Redesigning an antibody Fv against a putative adenylate kinase

The target, a putative adenylate kinase from Methanosarcina mazei: MLIGLTGTPGTGKTSVSKLLEKRRGWKVVYLNDLIKEEHLYSEVDEERDSVIADMELIRERLSGILEEEKGQHAEKAKVNGEEKENITIIESHLAHYITDIVIVLRAYPPELKKRLEKRGYSEEKINENAEAESIDLILAEAFEWCKKVFEVNTTGRTAEETLGDVEKIIDYILAGKENELQEYIPGSLDWIDSVP

The starting Fv: VH: EVQLVQSGAEVKKPGASVKVSCKASGYTFTSYYIHWVRQAPGQGLEWIGWINAGNGNTKYSQKFKGRATLTADTSTSTAYLELSSLRSEDTAVYYCARGRYYRPLDYWGQGTLVTVSS VL: DIVMTQSPDSLAVSLGERATINCKSSQSVLYSDENKNYLAWYQQKPGQPPKLLIYWASTRESGVPDRFSGSGSGTDFTLTISSLQAEDVAVYYCQQYYSTPTFGQGTKVEIK

The site considered here was a largely helical surface, mixing nonpolar side chains such as Tyr97, Leu137 and Trp145 with charged ones such as Asp100, Glu141, Glu144 and Lys147. All structures and binding effects below were computed, not measured. Binder residues are marked VH or VL and numbered sequentially along each chain; unmarked residues are the target's. Each variant was compared with its parent, the best design up to then.

The VH Y101R swap was predicted to be neutral for affinity. It replaced a CDR-H3 ring with a positive charge, but neither parent nor variant docked convincingly, and it was dropped.

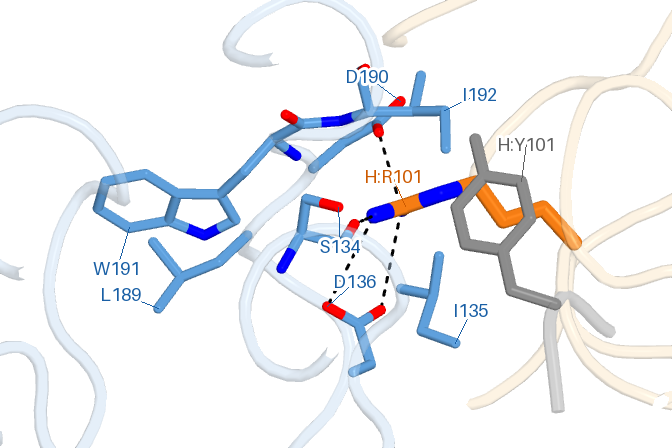
VH Y101R near target Ile135, Asp136 and Asp190, with the old side chain gray, the new one orange and target residues blue. Here and below, any dashes link polar atoms that lie close in one sampled model; the discussion ignores those that don't recur across predictions.

Introduced together, VH N57R/R100S and VL E34H left predicted affinity just as poor. Shifting charges in CDR-H2, CDR-H3 and CDR-L1 produced no reliable complex, so the parent stayed.

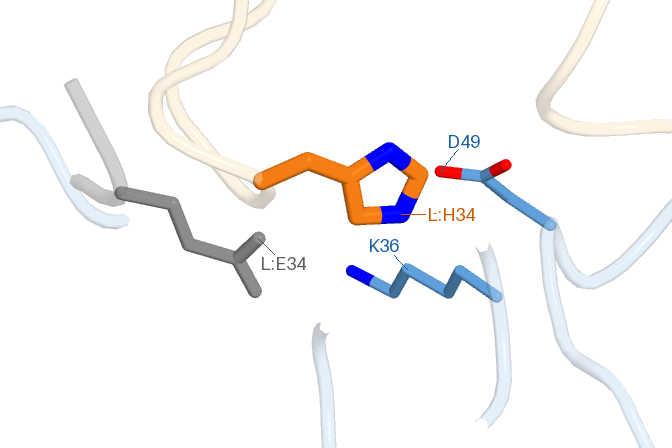
VL E34H near target Lys36 and Asp49, with the parent overlaid on the new pose.

The variant carrying VH K59V and VL Y38L was classed as affinity-neutral in the prediction. With these aliphatic side chains in CDR-H2 and CDR-L1, the Fv's placement remained uncertain, and neither was kept.

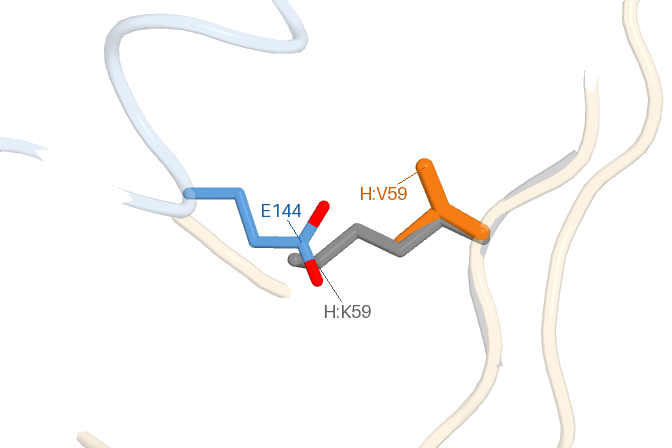
VH K59V near target Glu144, with the parent overlaid on the new pose.

For VH Y101R with VL E34H, the predicted outcome was again no change. Adding a positive charge and removing a negative one gave no trustworthy contacts, and the starting Fv remained the parent.

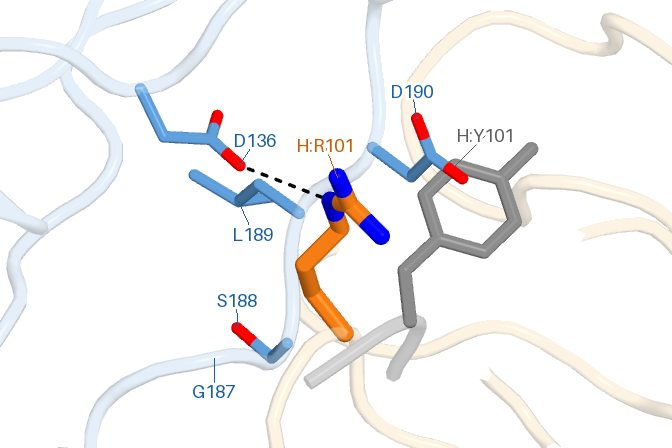
VH Y101R near target Asp136, Leu189 and Asp190, with the parent overlaid on the new pose.

The computed effect of VH Y33S/K59Y on binding was strongly favorable, and this became the parent. The Fv now had a defined position, with VH Ser33 in CDR-H1 lying against Glu144 and hydrogen-bonding to it. VH Tyr59 in CDR-H2 made no consistent contact. A small hydroxyl side chain may have admitted the carboxylate where tyrosine was too bulky, but the swaps were not tested separately.

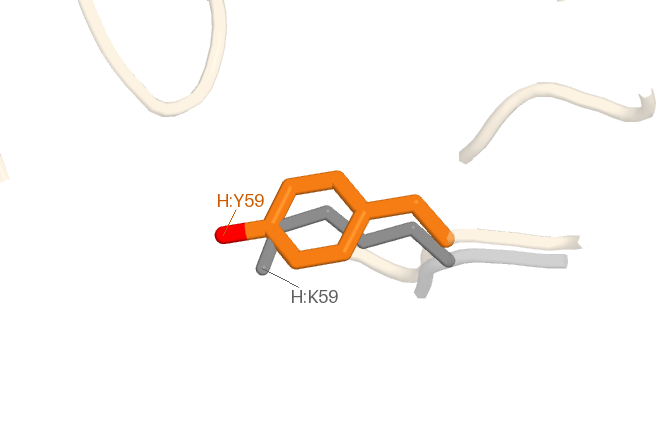
VH K59Y, with the parent overlaid on the new pose and no target residue near enough to draw.

If VL Y31F were made, the prediction ran, binding would be about the same. The CDR-L1 ring still rested on Ala132 and Leu137, losing its hydrogen bond to Asn129 and touching Pro9 instead. The hydroxyl thus seemed dispensable, though contacts gained by VH may have compensated. Tyrosine was retained.

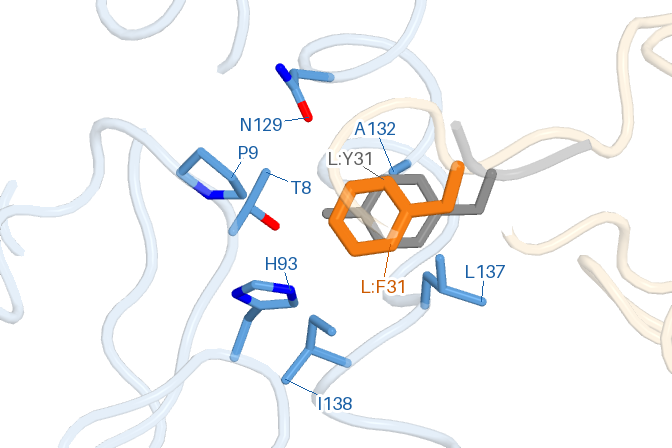
VL Y31F among target Pro9, Asn129, Ala132 and Leu137.

The VH S31D and VL P101R swaps were predicted to enhance affinity greatly, and both were carried forward. In CDR-H1, VH Ser31 had only grazed Trp145, whereas the aspartate formed a salt bridge with Lys147. In CDR-L3, VL Pro101 had no lasting contact, whereas the arginine paired with Glu144. The VH Thr30 backbone also gained a hydrogen bond to Lys147. Charge complementarity was the likely explanation, although neither swap could be credited alone.

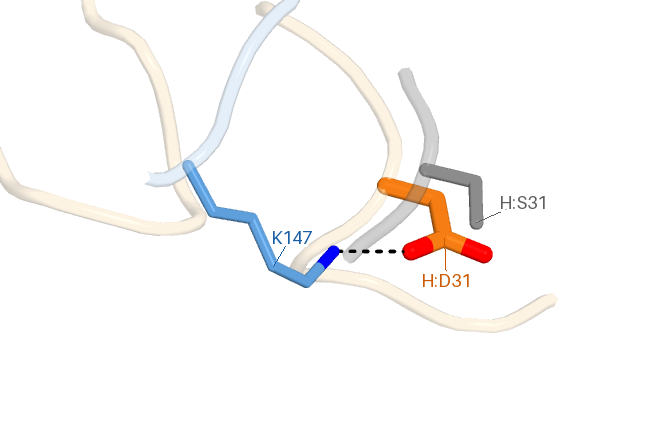
VH S31D beside target Lys147.

Introduced into this parent, VH R100V compromised predicted affinity and was discarded. The CDR-H3 arginine had leaned on Trp145 while sitting near the like-charged Arg59. Valine removed that apparent repulsion and still touched Trp145, so the local contacts did not explain the loss. Farther away, VH Thr30 lost its bond to Lys147.

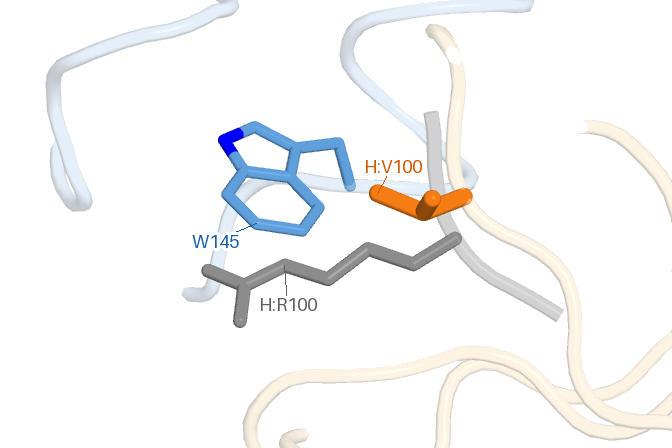
VH R100V beside target Trp145.

The VH R100G variant was also classed as affinity-reducing in the prediction, and the parent stood. Glycine exchanged the Trp145 packing for a backbone hydrogen bond to Glu144. The VH Thr30 bond went again, as did the packing of VH Asn57 against Phe143 and VH Tyr101 against Tyr97. Perhaps both replacements disturbed how this version of the loop seated the Fv.

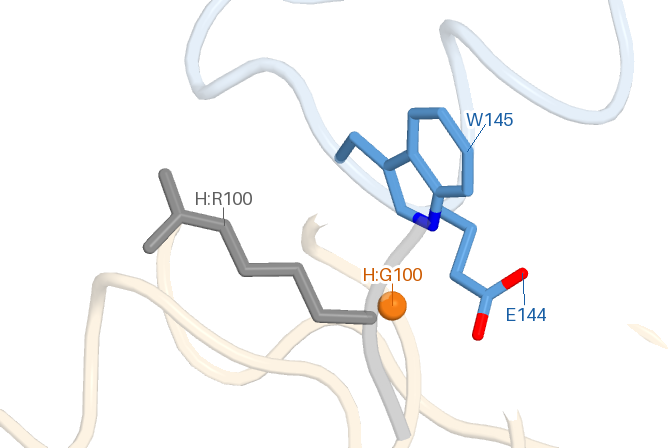
VH R100G beside target Glu144 and Trp145.

For VH Y101R with VL D33S, the predicted outcome was essentially no change in affinity. VH Arg101 kept the tyrosine's contacts with Tyr97 and Trp145, adding a salt bridge to Asp100 and hydrogen bonds to the backbone of His96, Tyr97, Thr99 and Trp145. However, VL Ser33 in CDR-L1, though still bonded to Asn129, gave up the aspartate's salt bridge with Lys125, and VH Arg100 left Trp145. Gains and losses may have cancelled, and the variant was set aside.

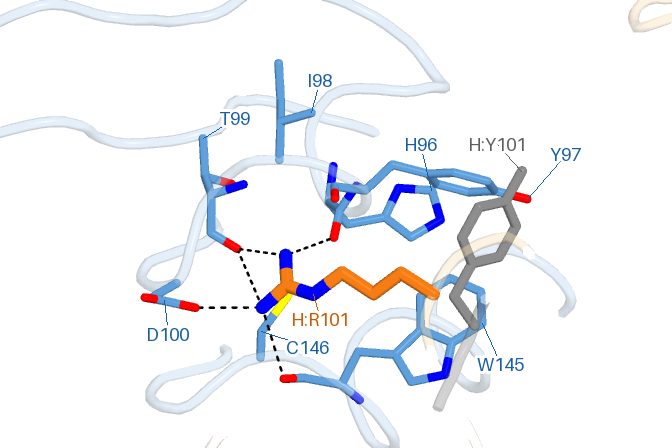
VH Y101R among target His96, Tyr97, Thr99, Asp100 and Trp145.

The computed effect of VH Y101R with VL E34H, now on a docked parent, was roughly null. The arginine made the same network, and VL His34 extended the glutamate's packing against His93 and Leu94 to Val51 and Tyr97, with new hydrogen bonds too. VH Arg100 again lost Trp145. The richer contacts brought no predicted advantage, so the parent stayed.

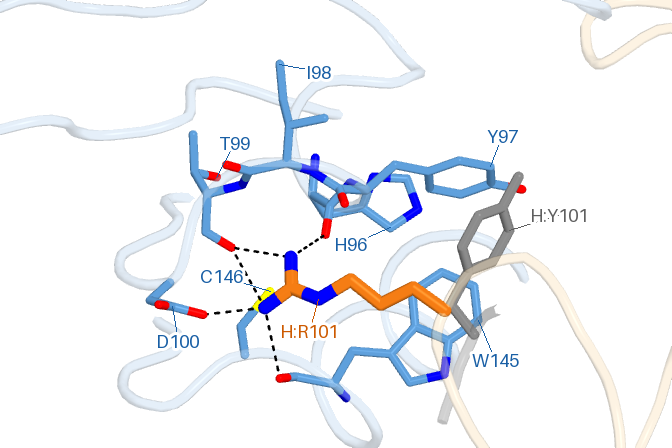
VH Y101R with target His96, Tyr97, Asp100, Trp145 and Cys146.

If VH K65Q/G99H/R100G/Y101R were made, binding would be expected to improve, and this variant became the parent. VH Gly99 had merely brushed Trp145; histidine packed against it and added a hydrogen bond through its own backbone, while VH Gly100 largely gave up the arginine's contact there. VH Arg101 again engaged Asp100 and the nearby backbone, whose carbonyls would suit a guanidinium group. Framework position VH 65 had no steady contact before or after. Elsewhere, VH Ser33 gained a bond to Trp145 and VH Asp31 lost its salt bridge. Since VH R100G had hurt alone and VH Y101R had brought no gain in earlier combinations, the loop swaps probably depended on one another.

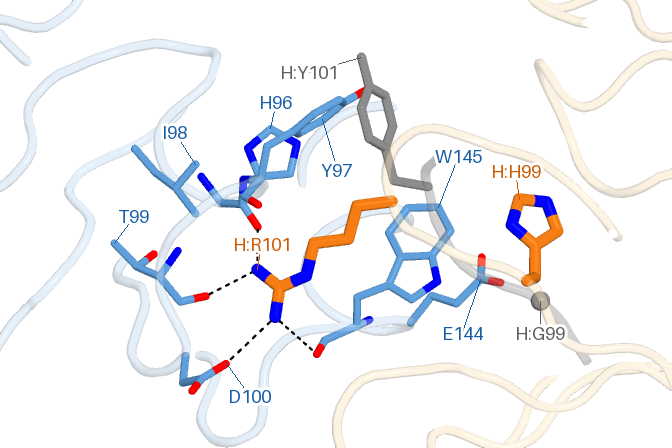
VH Y101R and G99H among target Tyr97, Asp100, Glu144 and Trp145.

The VH N55Q and VL Y38F swaps were predicted to reduce affinity sharply, and were dropped. In CDR-H2, VH Asn55 had hydrogen-bonded to the backbone of Cys146 and Lys147; the longer glutamine held only Lys147. VL Phe38 still lay against Leu137 and Glu141 but lacked the hydroxyl that had bonded to Glu141. VH Ser33, VH Asn57 and VH Arg101 also lost hydrogen bonding. Precise polar geometry seemed to matter, though either swap could have caused the damage.

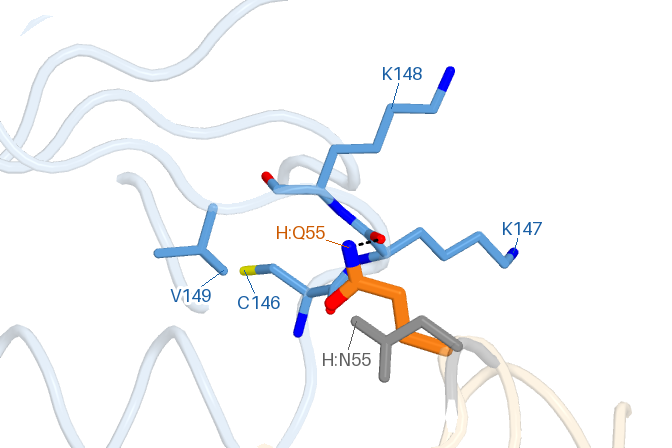
VH N55Q beside target Cys146, Lys147, Lys148 and Val149.

Introduced alone, VH H99N roughly conserved predicted affinity. Asparagine traded the histidine's Trp145 contacts for a hydrogen bond to Glu144, and the VH Asp31 salt bridge returned. Either polar side chain apparently served, and histidine stayed.

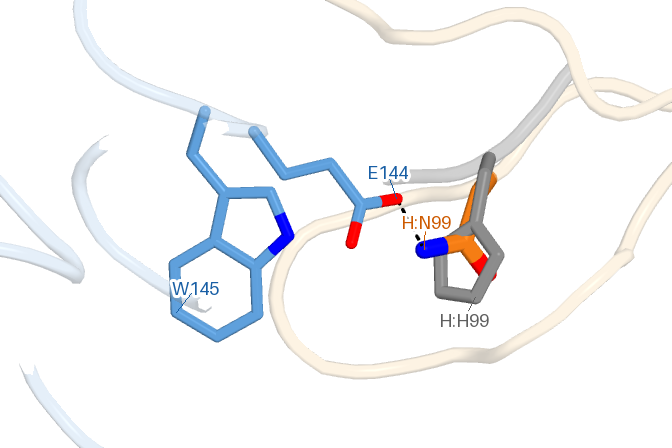
VH H99N beside target Glu144 and Trp145.

The best design, confidently docked and predicted to bind far better than the start, carried VH S31D/Y33S/K59Y/K65Q/G99H/R100G/Y101R and VL P101R: VH: EVQLVQSGAEVKKPGASVKVSCKASGYTFTDYSIHWVRQAPGQGLEWIGWINAGNGNTYYSQKFQGRATLTADTSTSTAYLELSSLRSEDTAVYYCARHGRYRPLDYWGQGTLVTVSS VL: DIVMTQSPDSLAVSLGERATINCKSSQSVLYSDENKNYLAWYQQKPGQPPKLLIYWASTRESGVPDRFSGSGSGTDFTLTISSLQAEDVAVYYCQQYYSTRTFGQGTKVEIK

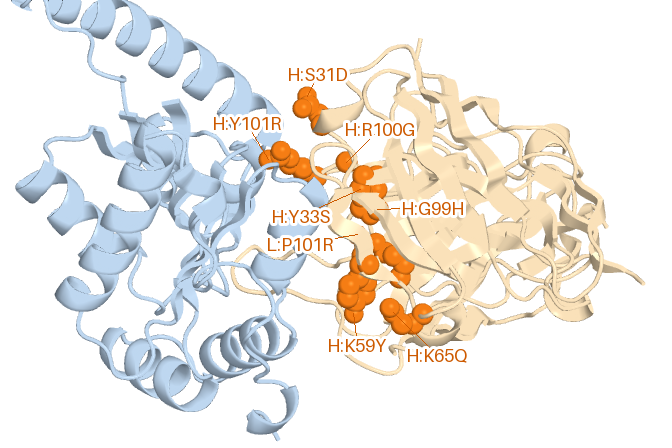
The final complex, with the target pale blue, the Fv pale orange and side chains changed from the start as orange spheres.

Overall, the predictions favored surrounding Glu144 with polar partners: a small hydroxyl at VH 33, histidine at VH 35 and arginine at VL 101. In CDR-H3 they favored histidine or asparagine at VH 99, together with glycine at VH 100 and an arginine at VH 101 that lay against Tyr97 and Trp145 and reached Asp100. Aromatic rings at VL 31, 38 and 98 covered Leu137, while the case for aspartate at VH 31 was weaker because its salt bridge came and went. They favored keeping VH Asn55 and VL Tyr38, and argued against changing that pair even conservatively, or replacing VH Arg100 with valine or glycine while leaving its neighbors as they were.